A phenylalanine in a loop of an antirestriction protein, from an unclassified Paraburkholderia, marks one edge of this binding site. Three aromatic side chains of the starting nanobody gather around it, while the rest of the site is mostly helical.

Target: MARKKPAGIVAKLVPESRRLRFLPKMLGKFLWPVAENLVYSCAAKLSPEYAHGAWNFYELSNGSFYLAPRAPERMTLRIEGNQFDSTMSADAAGITISLFVLNRLIWTIHEQGGNYDPQVEQYYALREYAKQHAEGGLILRAID

Starting nanobody: EVQLVESGGGLVQAGGSLRLSCVASGITSNINNMAWYRQPPGNERDWVATIFGDLTVYADSVKGRFTVSRDNAKNTLYLQMNSLEPEDTATYYCWDINEQIWGQGTLVTVSS

Backbone model:
């Protein structure tokens, strides 16, 4: 009887008491304010329903993370460059937005000759979680 | 090989304004990804503002009063500080995000 089947990647909601330390933990003291701001501005750019509500933070068991809006339950993302215009859950939208933000961090650091390796690792770790997500097909198409 | 030098600090009365400068020098220096931090007397360095590519972000305590800008021709980062309060008293440091270096700091004292 094989009881060693690998577990999937687990997302754990970050409780309110740990929110202030979470993004500095994941991104360091210098990138976290930029990343958080980019998440909110990316949400506003890509989704007509975005209404500046509260966000949940999720830590992944493989070392990455993402942010997702608490409301609305479903959001339309419109991404002209990928010819993407579809509605998905707020959770899937959050993963998609977080992938775009990590990619933006990577390219902006790369353009200046900085070390972006940690953000590349975070990007691909989040992308692995997206592959197992129920809406993974939509997420992966949105970032293609 | 990259160096950062802050200037523009001094004594100012509450409600006043100061403009800080951070000049980056060195063969490969640039100012695209920079931050301002401050260290109040006897405390740790606190984040103030970041300029990251074309994005600027501010700590809540300074939002609306402080503005970050840059002059690429002079390789200089600026912090415009308006409506200064005694709680803004600190040594101000610029930080290069890519090179991971600090400047030497410039002292700002806001008198009540």
């Amino acid at each position: 009887m094989a009881r060693k089947k690998p577990a999937g990647i687990v997302a754990k909601l970050v409780p309110e008491s740990r929110r202030l330390r979470f993004l500095p933990k994941m991104l360091g003291k210098f990138l976290w304010p930029v990343a958080e701001n980019l998440v909110y501005s990316c949400a506003a750019k890509l989704s007509p329903e975005y209404a500046h509500g509260a966000w949940n933070f999720y830590e992944l068991s493989n070392g990455s993370f993402y942010l997702a809006p608490r409301a609305p339950e479903r959001m339309t993302l419109r991404i002209e460059g990928n010819q993407f215009d579809s509605t998905m859950s707020a959770d899937a939208a959050g993963i998609t937005i977080s992938l775009f933000v990590l990619n933006r961090l990577i390219w902006t650091i790369h353009e200046q000759g900085g070390n972006y390796d940690p953000q590349v690792e975070q990007y691909y770790a989040l992308r692995e979680y997206a592959k197992q997500h129920a809406e993974g097909g939509l997420i992966l198409r949105a970032i293609d | 090989e990259v160096q950062l030098v802050e200037s523009g600090g001094g004594l100012v009365q509450a409600g006043g304004s100061l403009r800080l400068s951070c000049v980056a020098s060195g063969i490969t220096s640039n100012i695209n990804n920079m931050a301002w931090y401050r260290q109040p007397p006897g405390n740790e360095r606190d984040w103030v503002a970041t300029i990251f590519g074309d994005l600027t972000v501010y700590a809540d305590s300074v939002k609306g009063r402080f503005t970050v800008s840059r002059d690429n021709a002079k390789n200089t980062l600026y912090l415009q500080m308006n409506s200064l309060e005694p709680e803004d008293t600190a040594t101000y440091y610029c930080w290069d995000i890519n090179e991971q270096i600090w400047g030497q700091g410039t002292l700002v004292t806001v008198s009540s």

Numbering runs sequentially along each chain, without an antibody scheme. All structures are computed, and each change in binding is a model's judgement of the interface, not a measurement. Every mutant is built on, and compared with, the best nanobody so far, called the working design.

## Positions 30 and 98

What does N30D/N98L do? Result: the mutant is predicted to bind far worse, and is dropped.

The nanobody's Asn30, in CDR1, and Asn98, in CDR3, both hydrogen-bond to the target's Gln112, the latter through the target's backbone. Leucine's side chain cannot make such a bond, and aspartate adds a charge. The mutant has no reliable pose, so either swap could be responsible.

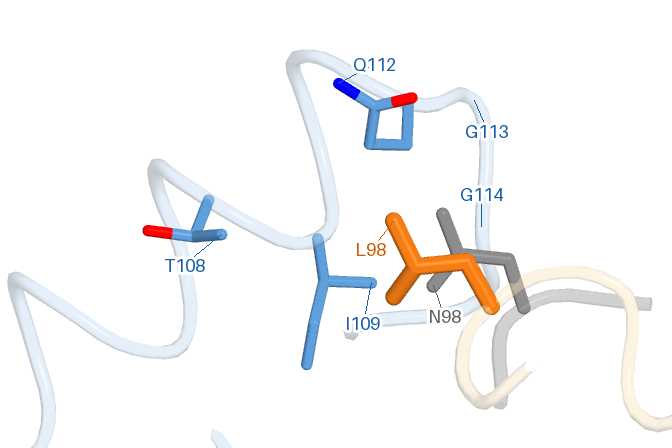
N98L near the target's Ile109, Gln112 and Gly114, with the old side chain gray, the new one orange and target residues blue. In every panel, a dashed line is a polar contact in that particular model; the text goes by what most predictions agree on, which may be fewer bonds.

## Positions 53 and 57

How does G53V/V57D fare in CDR2? Result: predicted binding is much worse.

The nanobody's Gly53 only grazes the target's Thr108, and Val57 rests against the target's Asn37. Valine may crowd the loop, or aspartate may be costly to shield from water, but the model cannot place this mutant with confidence.

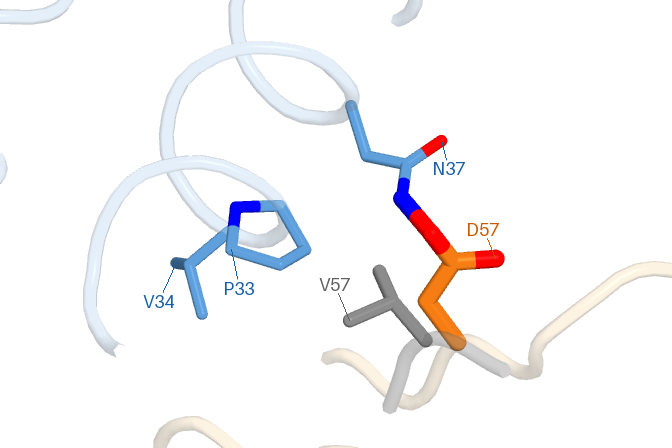
V57D beside the target's Pro33, Val34 and Asn37.

## Positions 57 and 98

What about V57H/N98Q? Result: this pair is also predicted to bind far worse.

Histidine puts a polar ring where valine met the target's Asn37. Glutamine keeps the amide of the nanobody's Asn98 but holds it farther out, perhaps too far for the bond to the target's Gln112 backbone. No dependable pose is available to check this.

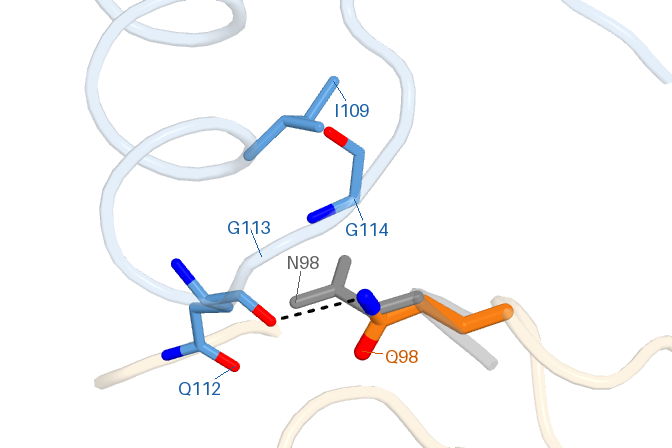
N98Q with the target's Ile109, Gln112 and Gly114.

## Position 99

What follows from reversing a CDR3 charge with E99R? Result: the mutant is predicted to bind better and becomes the working design.

Neither side chain holds a steady contact with the target. Next door, the nanobody's Asn98 moves its hydrogen bond from the backbone of the target's Gln112 to that of Ile109, while the nanobody's Asn32 loses its bond to Gln112. The effect may be indirect, as the contacts do not readily explain it.

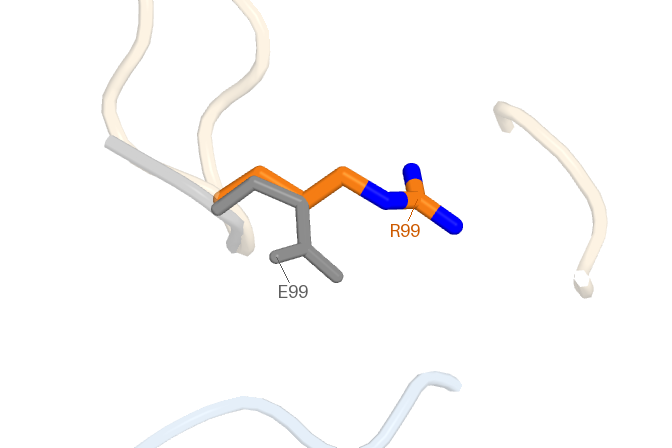
E99R, with no target residue close enough to be drawn.

## Positions 52 and 98

How does F52Y/N98Q compare? Result: the model expects far worse binding.

The nanobody's Phe52, in CDR2, sits among the target's Leu31, Val34, Leu105, Thr108 and Ile109. A tyrosine hydroxyl could lack a partner in this largely hydrophobic patch. However, the pose is uncertain, and N98Q has already appeared in one poor mutant, so tyrosine cannot be singled out.

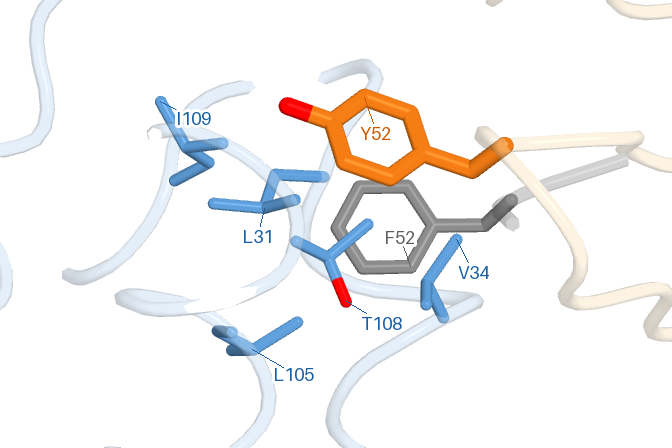
F52Y among the target's Leu31, Val34, Leu105, Thr108 and Ile109.

## Positions 33 and 98

What happens with N33W/N98T? Result: it is predicted to bind worse, and the working design stands.

In CDR1, tryptophan trades Asn33's hydrogen bond to the target's Thr108 backbone for contact with Leu31, Thr108 and Ile109. The nanobody's Thr98 touches the target's Gln112 but lacks the bond to Ile109. Its Phe52 also loses the target's Leu31 and Leu105, so the big ring may be competing for the same patch.

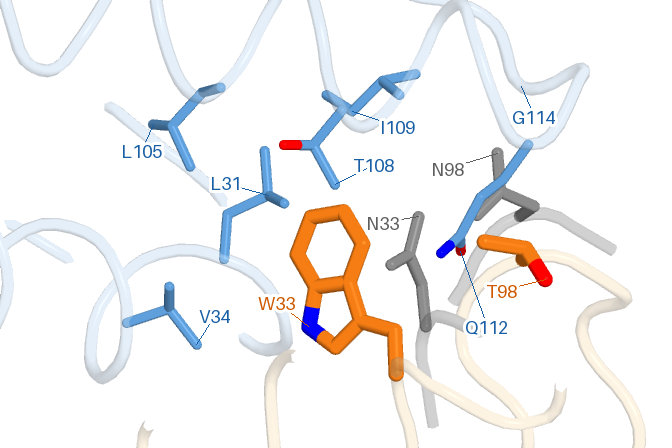
N33W/N98T near the target's Leu31, Thr108, Ile109 and Gln112.

## Positions 95 and 97

Where does W95R/I97V leave CDR3? Result: predicted binding falls sharply.

The nanobody's Trp95 lies against the target's Phe30, while Ile97 only brushes the target's Leu31. Replacing a broad aromatic face with a flexible, charged chain seems the likelier culprit, though the swaps come together and yield no trustworthy pose.

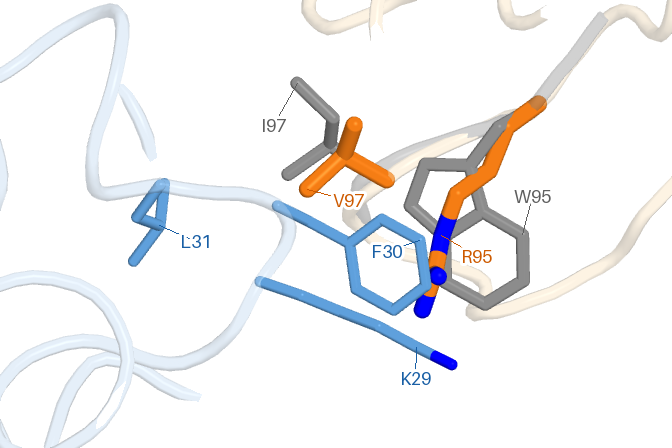
W95R/I97V laid onto the earlier design's pose, beside the target's Lys29, Phe30 and Leu31.

## Positions 33 and 98 again

And N33Y/N98G? Result: this mutant is predicted to bind better, and both swaps join the working design.

The nanobody's Tyr33 leans on the target's Thr108 in place of the old hydrogen bond. Gly98 gives up the bond to the target's Ile109 and pairs backbone to backbone with Gly114, an approach that having no side chain may allow. The pose shifts: the nanobody's Tyr37 moves its hydrogen bond from the target's Lys29 backbone to Phe30's, and its Phe52 exchanges Leu31 for Leu38. Neither swap can take sole credit.

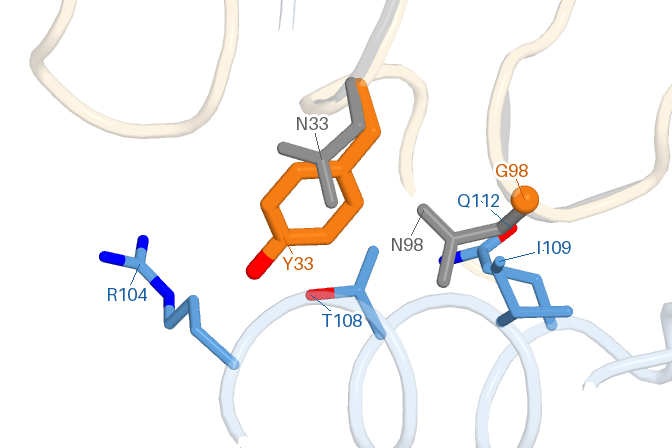
N33Y/N98G with the old binder laid onto the new pose, near the target's Arg104, Thr108, Ile109 and Gln112.

## A hydroxyl and a methyl

What difference does Y33F/G98A make? Result: the prediction is for worse binding.

The nanobody's Phe33 reaches the target's Leu31, Val34 and Ile109 as well as Thr108. Ala98 touches the target's Ile109 and Gln112, but the backbone bond to Gly114 disappears. The pose moves again, costing the nanobody's Tyr37 its bond to the target's Phe30. The added hydrophobic contact apparently does not cover these losses.

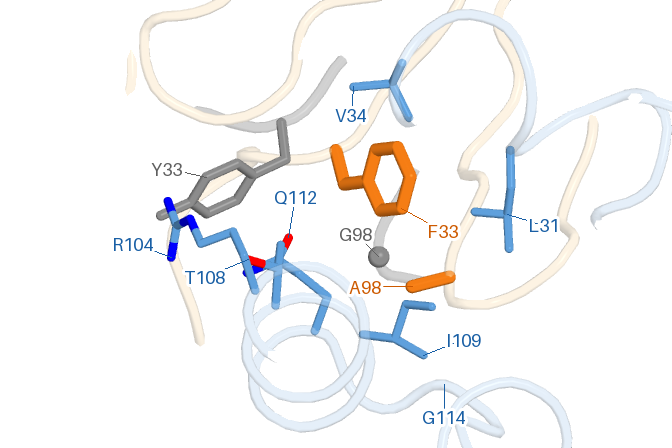
Y33F/G98A with the target's Leu31, Val34, Thr108, Gln112 and Gly114.

## Positions 55 and 57

What comes of L55D/V57F in CDR2? Result: binding is predicted to be better, and this becomes the working design.

The nanobody's Leu55 had covered the target's Asn37, Leu38 and Ser41. Phe57 now takes over that surface, where valine reached only Asn37, and Asp55 forms salt bridges with the target's Lys45 and Arg104. Both changes make chemical sense, and this mutant does not separate them.

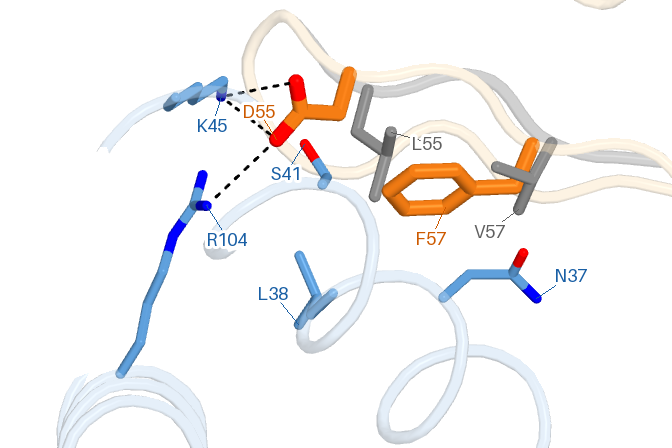
L55D/V57F facing the target's Asn37, Leu38, Ser41, Lys45 and Arg104.

## Positions 33 and 55

How does Y33I/D55A turn out? Result: it is predicted to bind much worse.

Isoleucine removes the ring that now rests on the target's Thr108 and Gln112, and alanine cannot pair with the target's Lys45 or Arg104. The model finds no convincing pose, leaving the cause open.

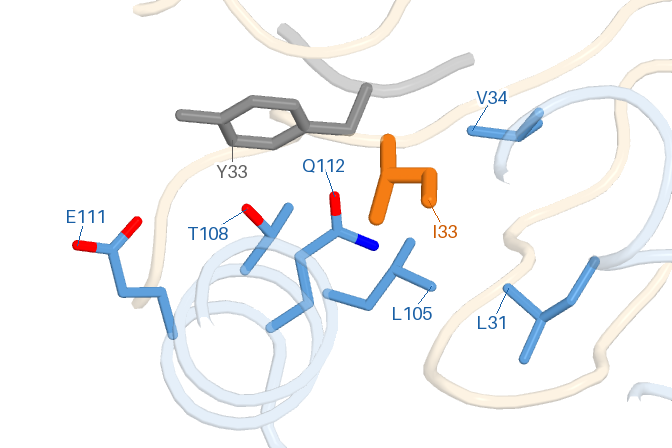
Y33I near the target's Thr108, Glu111 and Gln112.

## Positions 33 and 52

What if the swaps are Y33I/F52L? Result: here too, predicted binding is far worse.

The nanobody's Ile33 still touches the target's Thr108, but Leu52 loses the target's Val34 and Leu105, which phenylalanine reached. Hydrogen bonds around the target's Gln112 rearrange. Smaller aliphatic side chains probably fill this surface less well than the rings, though Y33I is common to both of these mutants.

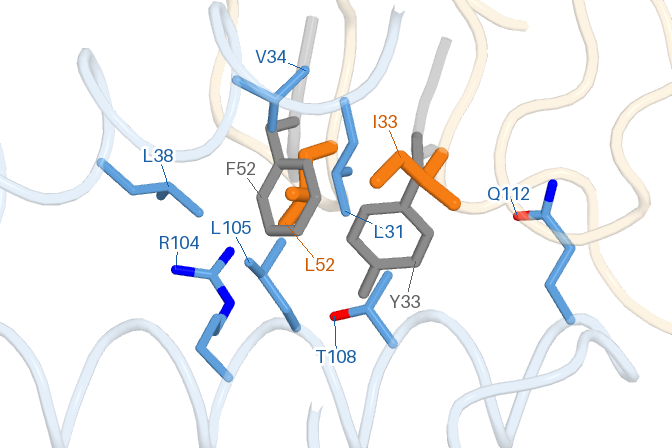
Y33I/F52L with the target's Val34, Leu38, Leu105, Thr108 and Gln112.

## Position 55

What does D55Y do alone? Result: predicted binding is about the same, and Asp55 stays.

The salt bridges to the target's Lys45 and Arg104 vanish, and tyrosine settles against its Leu38 and Ser41. The nanobody's Arg45 also picks up contact with the target's Phe30. The charge pairing is therefore replaceable, perhaps because water competes for it.

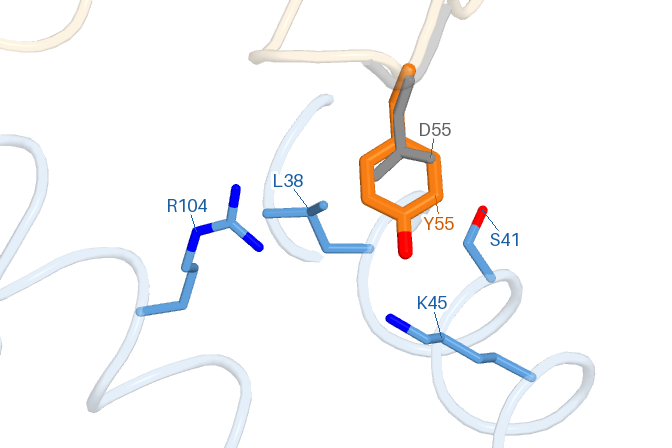
D55Y beside the target's Leu38, Ser41, Lys45 and Arg104.

## Positions 33 and 97

How does the model rate Y33F/I97F? Result: the mutant is predicted to bind far worse.

Both new rings touch the target's Leu31 and Val34, and Phe97 also reaches its Phe30, whereas Ile97 met only Val34. Meanwhile, the nanobody's Tyr37 and Asn30 lose their hydrogen bonds to the target's Phe30 and Gln112, respectively. Crowding one patch may be disturbing the contacts on either side.

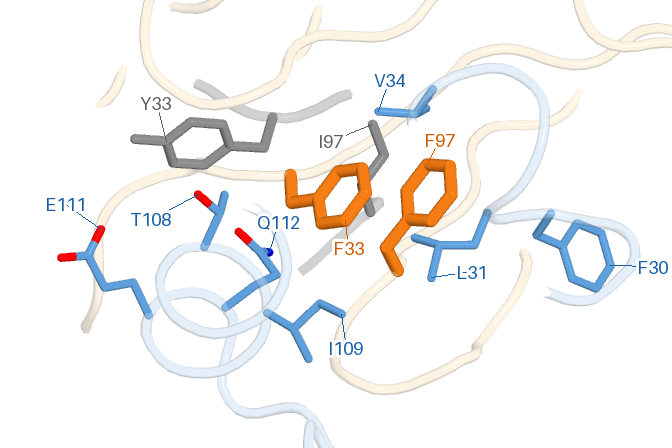
Y33F/I97F among the target's Phe30, Leu31, Val34, Thr108 and Gln112.

## Positions 55 and 56

What is the effect of D55L/T56L? Result: predicted binding barely changes, so the working design is kept.

The nanobody's Leu55 only skims the target's Leu38, Ser41 and Arg104, and position 56 has no steady contact before or after. With the salt bridges again dispensable, Phe57 looks the likelier source of the L55D/V57F gain, although it is never tested alone.

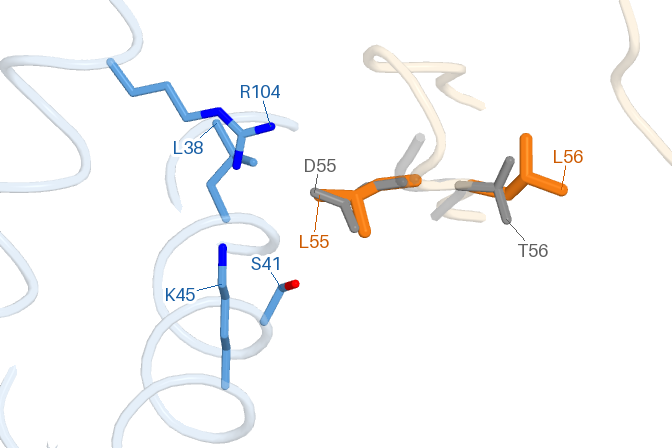
D55L/T56L near the target's Leu38, Ser41, Lys45 and Arg104.

## What this target wants

The best design overall carries N33Y/L55D/V57F/N98G/E99R. It has a confidently modelled interface and is predicted to bind far better than the start.

Final nanobody: EVQLVESGGGLVQAGGSLRLSCVASGITSNINYMAWYRQPPGNERDWVATIFGDDTFYADSVKGRFTVSRDNAKNTLYLQMNSLEPEDTATYYCWDIGRQIWGQGTLVTVSS

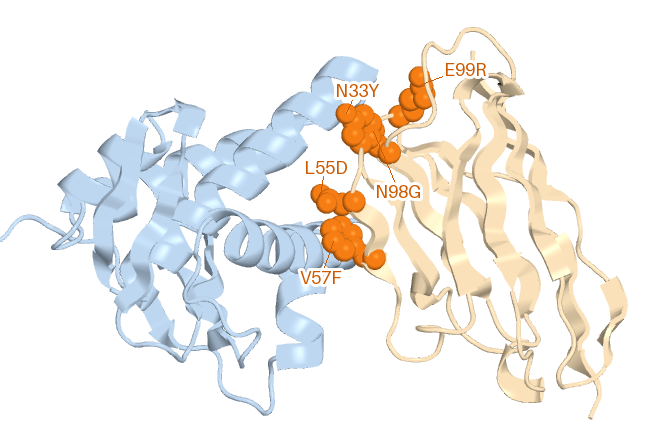
The final complex, with the target pale blue, the nanobody pale orange and side chains that differ from the start as orange spheres.

The predictions favor aromatic cover across the site. The nanobody's Tyr37, Trp95 and Trp102 surround the target's Phe30, and its Trp47 meets Pro33, though of these only Trp95 is ever varied. Its Phe52 fills the patch around the target's Val34 and Leu105, Phe57 covers Asn37, Leu38 and Ser41, and Tyr33 rests on Thr108 and Gln112.

At the other edge, the favored design has Gly98 bonding to the target's Gly114 backbone, with Asn30 and Arg99 hydrogen-bonding to the target's Gln112. Nanobody position 55 is forgiving: aspartate, tyrosine and leucine fare similarly.

The predictions, mostly from paired swaps, argue against replacing the nanobody's Phe52 or Trp95, putting aspartate or histidine at 57, or restoring a side chain at 98. They also disfavor extra bulk at 33 or 97 aimed at the target's Leu31, where added contact repeatedly comes with worse predicted binding.